A tyrosine near the N-terminus marks one end of the binding site on this bacterial methyltransferase. The rest is mostly loop, mixing nonpolar side chains with aspartates, and the binder, a 63-residue miniprotein, lays two helices against it.

Target sequence: MSAYQPVLDPACGGRMFWFDKSDDRVLFGDVRDESWELCDGRRFDVKPDMLMDYRDLPFPDGTFRMVVLDPPHLRNAGETSYMAQKYGCLDQETWKADLKTMFSECFRVLKEHGVLIFKWNETQIPVSQILKLTAHKPLFGNKQPNRTGTHWIVFMKEDAK

Starting binder: NDEEELEEFLEKAIERYRRFLERRFKGNPKKRPKAERQFKKFKRFLRRLKRSLLRELEERRRR

In silico complex, binder last:
């Protein structure tokens, strides 16, 4: 591709849901660049193409055609707060403000009529609470979660006023 | 004009990203090569972005 990547994943983590984890249409970003040992001793690697913080994305308004957004979850069971913060869990005290800013930034960098694909597992925080953190209305998605508690919710950015 | 506004934004974006990397790796000289690689990746992305946006502006003017 001679142009820049039209798709942004700003919290890519282990890239677990991408069919091609090296798709050249996607800019894989994360604030982390580290390896993490899971409770069962297996490793979890976060190796983004480009370091970034989704609360302050370094791109102009209207850069991407699509944003795929799967932010970290609040505290995993069995992890200390120190370990959770080190390896990319949401901050217990600021997660609402952080996610509000996340949505604002992700919509800001979307082109007009661009699409945001939001993945959220509601086992810790109900998706209904998350959807209140943005004024943008969902376009479609699975209203009931799958067996593991996951929603995929699609938004389309409307024209700037 | 739009081209000048784009250039100014990109220059500011480069400076903001440089400061982000400095905070991220603050004071650790062992991390300097990693920070430099990240900065080069970001600048390359911005050059591609600029080229695409300028091409879109040129195409619009020809129509």
């Amino acid at each position: 591709m001679s142009a820049y990547q039209p798709v942004l994943d700003p919290a890519c983590g282990g890239r677990m849901f991408w069919f091609d984890k090296s798709d050249d249409r996607v800019l894989f970003g994360d604030v982390r660049d580290e390896s993490w040992e899971l409770c069962d001793g297996r490793r979890f690697d976060v190796k983004p193409d480009m370091l970034m913080d989704y609360r302050d994305l370094p791109f102009p308004d209207g850069t991407f055609r699509m944003v795929v957004l799967d932010p970290p979850h609040l505290r995993n069971a069995g992890e200390t707060s120190y370990m959770a913060q080190k390896y990319g869990c949401l901050d217990q005290e600021t997660w609402k403000a952080d996610l509000k800013t996340m949505f604002s930034e992700c919509f800001r960098v979307l082109k007009e009529h661009g699409v945001l694909i939001f993945k959220w597992n509601e086992t810790q925080i109900p998706v209904s609470q998350i959807l209140k953190l943005t004024a943008h209305k969902p376009l479609f998605g699975n209203k009931q979660p799958n067996r593991t508690g996951t929603h995929w919710i699609v938004f389309m950015k409307e024209d700037a006023k | 004009n739009d081209e000048e506004e784009l250039e100014e934004f990109l220059e500011k974006a480069i400076e903001r990203y440089r400061r982000f990397l400095e905070r991220r790796f603050k004071g650790n000289p062992k991390k300097r090569p990693k920070a430099e690689r990240q900065f080069k990746k970001f600048k390359r992305f911005l050059r591609r972005l600029k080229r695409s946006l300028l091409r879109e502006l040129e195409e619009r003017r020809r129509r």

The binder's first helix runs past target P60, D56 and L51, while its second reaches from target D33 to that tyrosine, Y4. Structures and outcomes alike are computed, with each effect inferred by comparing predicted interfaces, and nothing is measured. Each step mutates the best binder so far, called the incumbent.

The first step, R16K+F42H, improves predicted affinity for the target. On the first helix, lysine keeps arginine's salt bridge to target D56 and adds a hydrogen bond to the target's L57 backbone, despite the like charge of target R108 nearby. On the second, histidine gives up target F59 but stays against M50 and P58, bonding to the latter's backbone as phenylalanine cannot. Either mutation could account for the gain, and both are carried forward.

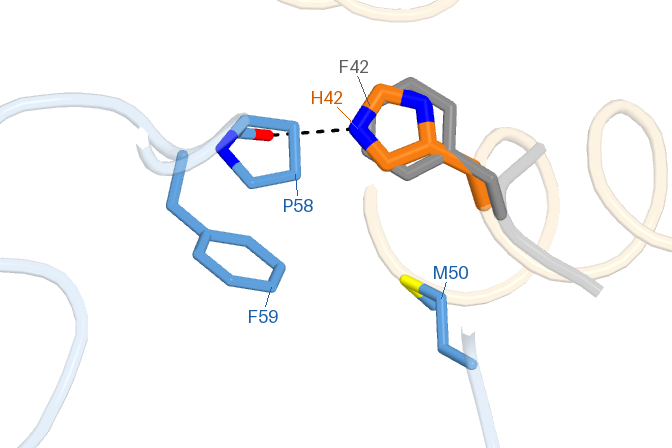
F42H beside target M50, P58 and F59, with the old side chain gray, the new one orange and target residues blue, as in all the close-ups. The close-ups each come from a single predicted structure, whose polar contacts are dashed; only those that persist from model to model count as bonds in the text.

With K16M+L46F, predicted binding falls sharply. Methionine cannot form a salt bridge with target D56, and phenylalanine adds bulk where leucine only grazed target P60. The complex is too uncertain to show which matters.

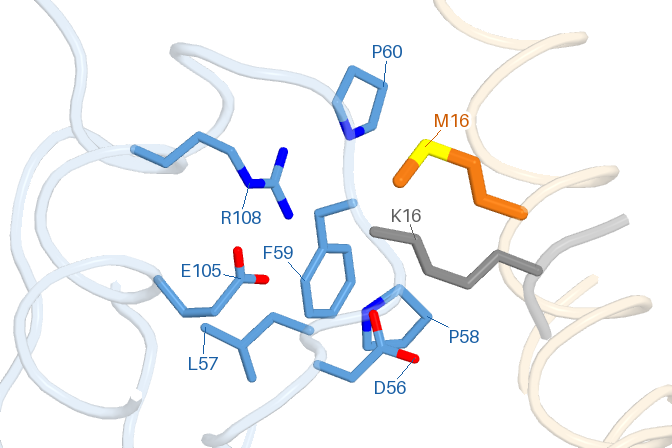
K16M among target D56, L57, P58, F59, P60, E105 and R108.

If Q38N+S52D is made, the incumbent is expected to be matched as a binder. The shorter amide at 38 still touches target L51 and bonds to its backbone. Aspartate at 52 adds a hydrogen bond to the target's Y4 backbone, while binder K34 fits less closely against target D33. With no net gain, neither mutation is kept.

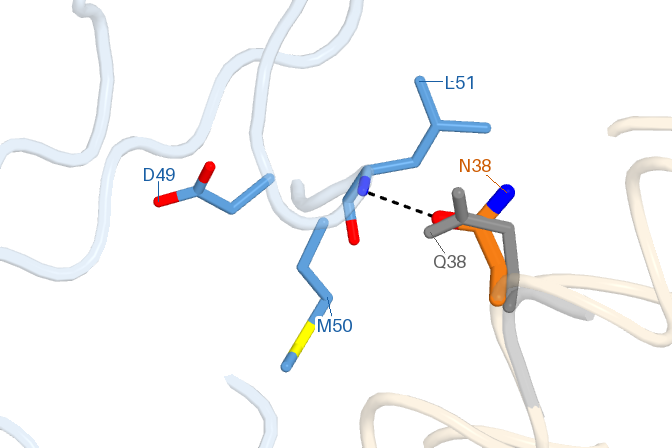
Q38N beside target D49, M50 and L51.

F9N+A13G leaves predicted affinity about as it is, and the incumbent stays. Both first-helix side chains only brushed the target, near P58 and P60, so losing those contacts probably costs little. Binder K16 also loses its hydrogen bond to target L57, without evident penalty.

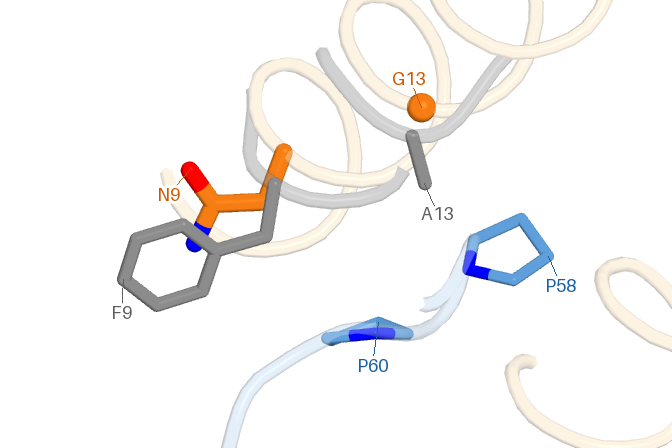
A13G and F9N near target P58 and P60.

With F45S+L49Y, modelled binding drops steeply. Binder F45 sits in a largely nonpolar patch formed by target Y4, Q5, L27, F59, T63 and F64, and binder L49 covers neighboring Y4, P60 and T63. Serine presumably leaves the patch unfilled and tyrosine may crowd its edge, but no reliable arrangement emerges to confirm either.

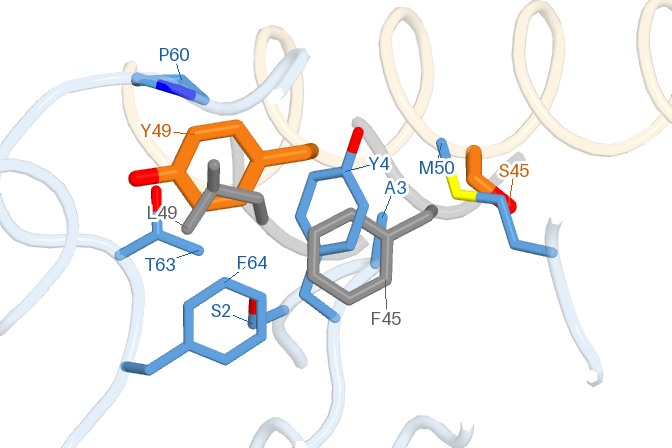
F45S and L49Y with target S2, A3, Y4, M50, P60, T63 and F64.

Against L49K+S52W, the incumbent is predicted to be much the better binder. Lysine brings a charge to leucine's nonpolar contact, and tryptophan puts a large ring where serine lay against target Y4. Either could disrupt this end of the interface, and the binder's placement becomes uncertain.

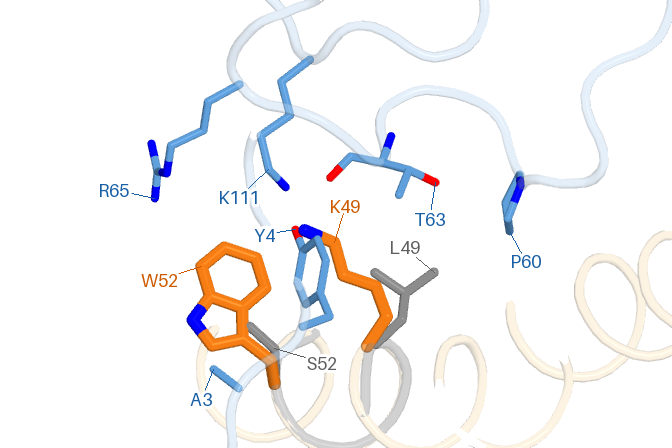
L49K and S52W, with the variant overlaid on the earlier pose, near target A3, Y4, P60, T63, R65 and K111.

F25S+K41E weakens predicted affinity. Serine loses the first helix's phenylalanine contact with target L51. On the second helix, lysine's hydrogen bond to the target's D49 backbone gives way to a glancing contact, plausibly because glutamate cannot donate that bond and faces another acid.

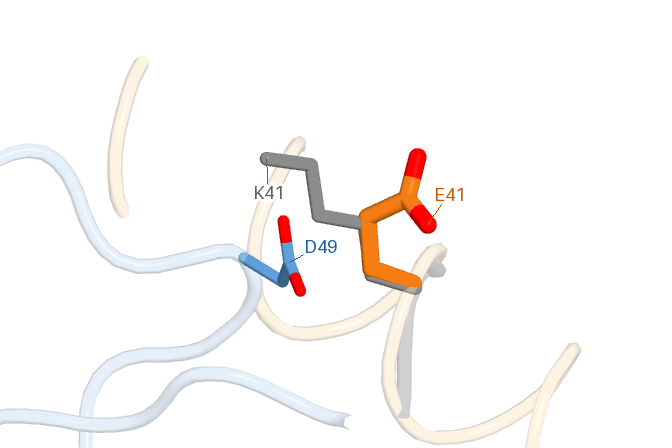
K41E beside target D49.

Under A13L+S52E, computed binding stays level. Leucine reaches target F59 and P60, and glutamate maintains the contact with target Y4, but binder K16 loosens against target D56 and L57. The changes may offset one another, and neither mutation is retained.

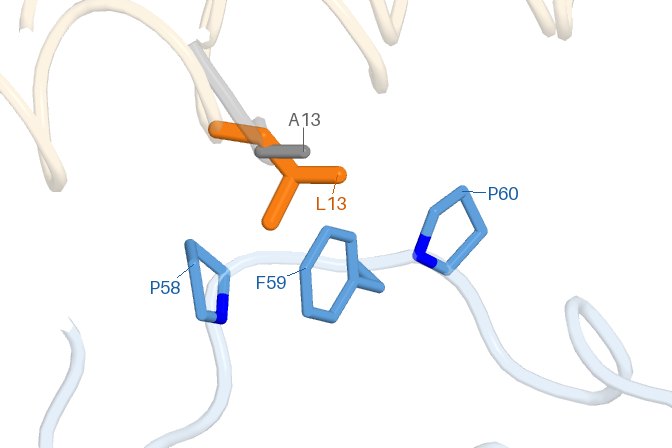
A13L beside target P58, F59 and P60.

If K16E+F25M is made, the incumbent is expected to remain far ahead. Glutamate sets a negative charge by target D56, and methionine replaces the ring against target L51. The model finds no dependable placement. Since K16M also accompanied a large loss, the positive charge at 16 looks valuable, though neither substitution is tested alone.

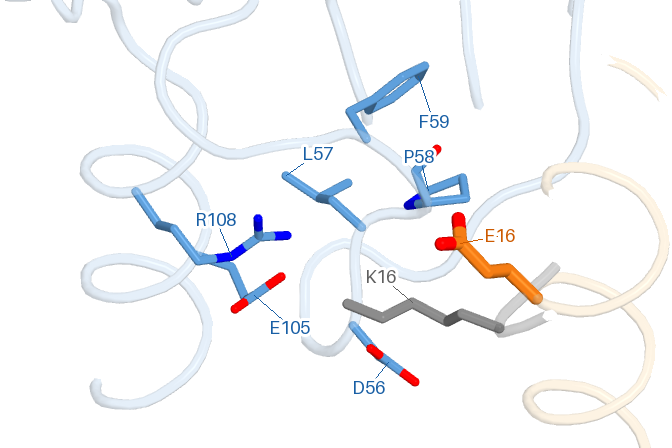
K16E among target D56, L57, P58, F59, E105 and R108.

F20E+K41H greatly weakens predicted affinity. Binder F20 rested on target L51 and M52, a nonpolar surface poorly suited to glutamate, which makes no lasting contact. Histidine at 41 loses the backbone bond to target D49 and merely skims target L27. The binder shifts, and its K16 loses some contacts as well.

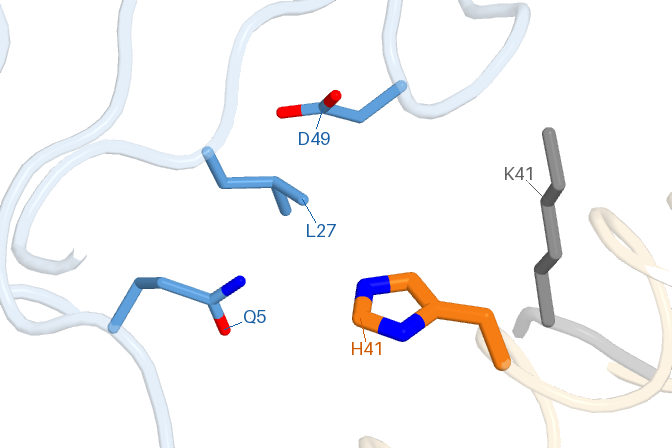
K41H near target Q5, L27 and D49.

With F45S+L53M, predicted binding plunges, and the complex again cannot be modelled with confidence. Binder L53 scarcely reached target K111, and methionine is a conservative replacement. Removing the F45 ring from its patch is therefore the likelier cause.

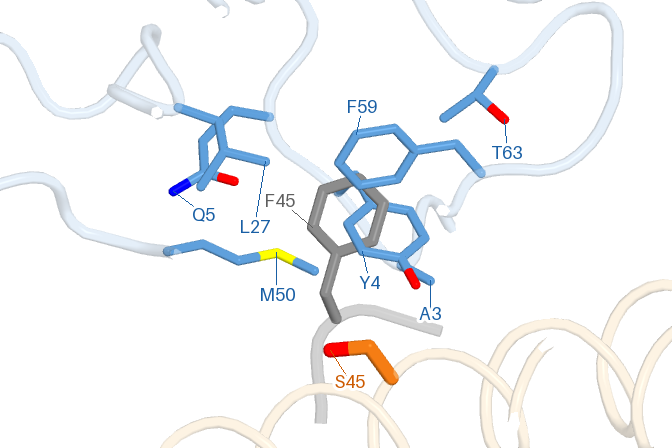
F45S amid target A3, Y4, Q5, L27, M50, F59 and T63.

Set against R48A+L49E, the incumbent is computed to bind far better. Alanine forfeits arginine's contact with target A3 and Y4, while glutamate trades leucine's close fit for faint contacts with the target's N-terminus and P60. The binder moves, and new first-helix contacts with target V31, L51 and D53 do not compensate.

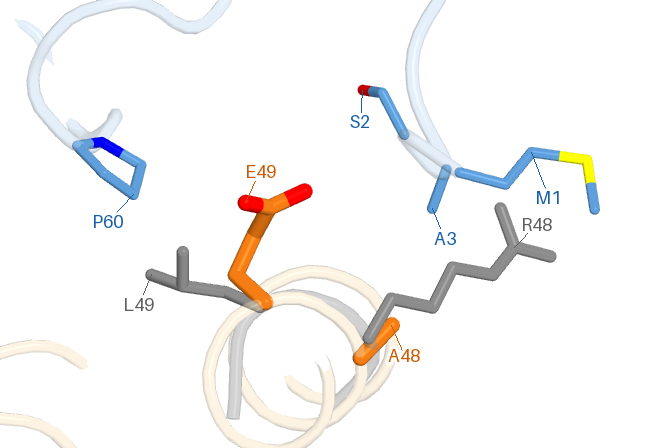
L49E and R48A, with the old binder overlaid on the new pose, near target M1, S2, A3 and P60.

F9A+S52D improves predicted affinity, and this variant becomes the incumbent. Alanine settles against target P60, which the larger ring had only brushed, and binder A13 now meets target F59. Aspartate lies against target A3 and Y4, accepting a hydrogen bond from the Y4 backbone, while binder R51 gains target M1 and binder R48 loses A3. S52D brought no gain alongside Q38N, so it cannot be credited alone.

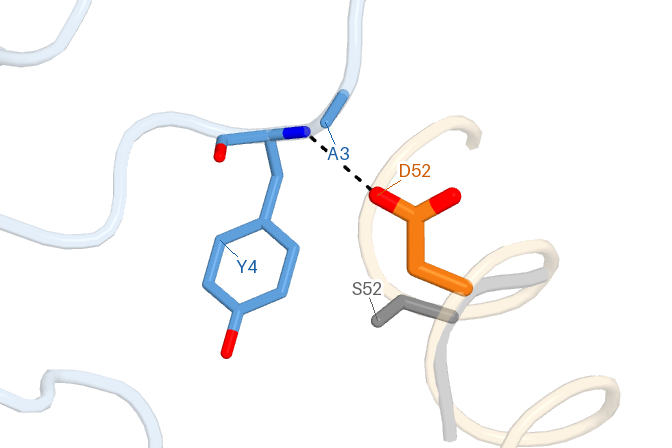
S52D beside target A3 and Y4.

With K34L+L49P, modelled binding goes down. Leucine at 34 loses the salt bridge to target D33. Proline at 49 loses contact with target Y4, P60 and T63 and may distort the second helix, which would explain why binder F45 also slips from target Y4 and Q5.

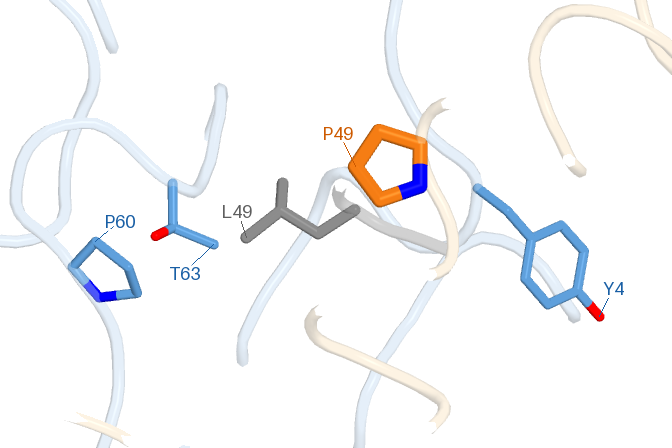
L49P near target Y4, P60 and T63.

If L10A+D52T is made, the incumbent is expected to be equalled, so it stays. Position 10 remains at the fringe of target P60. Threonine keeps contact with target Y4 without the backbone bond, and binder R48 regains target A3. That hydrogen bond thus appears dispensable here.

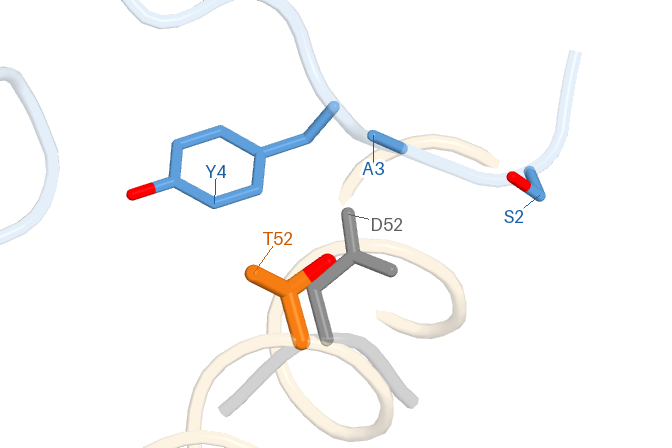
D52T beside target S2, A3 and Y4.

F45N+D52T sharply weakens predicted affinity. Of the patch that phenylalanine filled, asparagine retains only target Y4. Threonine loses its hold on the target, and binder K41 its bond to target D49. Because D52T was tolerated in the previous step, the small polar residue at 45 is the probable cause, as it was with serine.

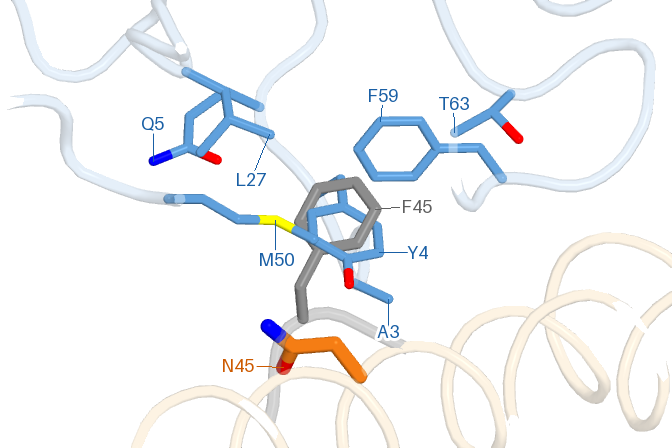
F45N amid target A3, Y4, Q5, L27, M50, F59 and T63.

The best design overall is thus F9A+R16K+F42H+S52D. It is predicted to bind better than the starting binder, and its interface is modelled with confidence.

Final binder: NDEEELEEALEKAIEKYRRFLERRFKGNPKKRPKAERQFKKHKRFLRRLKRDLLRELEERRRR

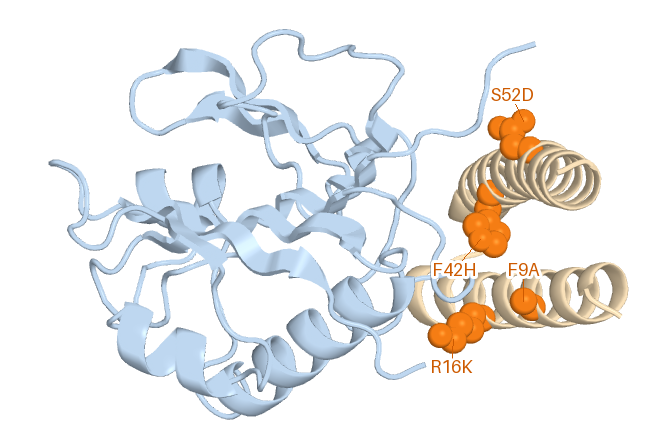
The final complex, with the target pale blue, the binder pale orange and side chains that differ from the start shown as orange spheres.

The predictions favor, above all, a large nonpolar side chain at binder position 45, where phenylalanine fills the patch around target Y4, L27 and F59, with leucine beside it at 49. They also favor a positive charge at 16 facing target D56, and aromatic rings at 20 and 25 against target L51. Histidine at 42 and lysine at 41 suit the target's loop backbone, lysine at 34 pairs with target D33, and arginine at 48 covers target Y4. As mutations always came in pairs, these individual roles remain inferences.

The margins are more forgiving: binder positions 9, 10 and 13 accept small residues, 38 takes either amide, and 52 tolerates serine, threonine or an acid. The changes to avoid, on these predictions, are small polar residues at 45, charge or proline at 49, acids at 20 or 41, and loss of the positive charge at 16.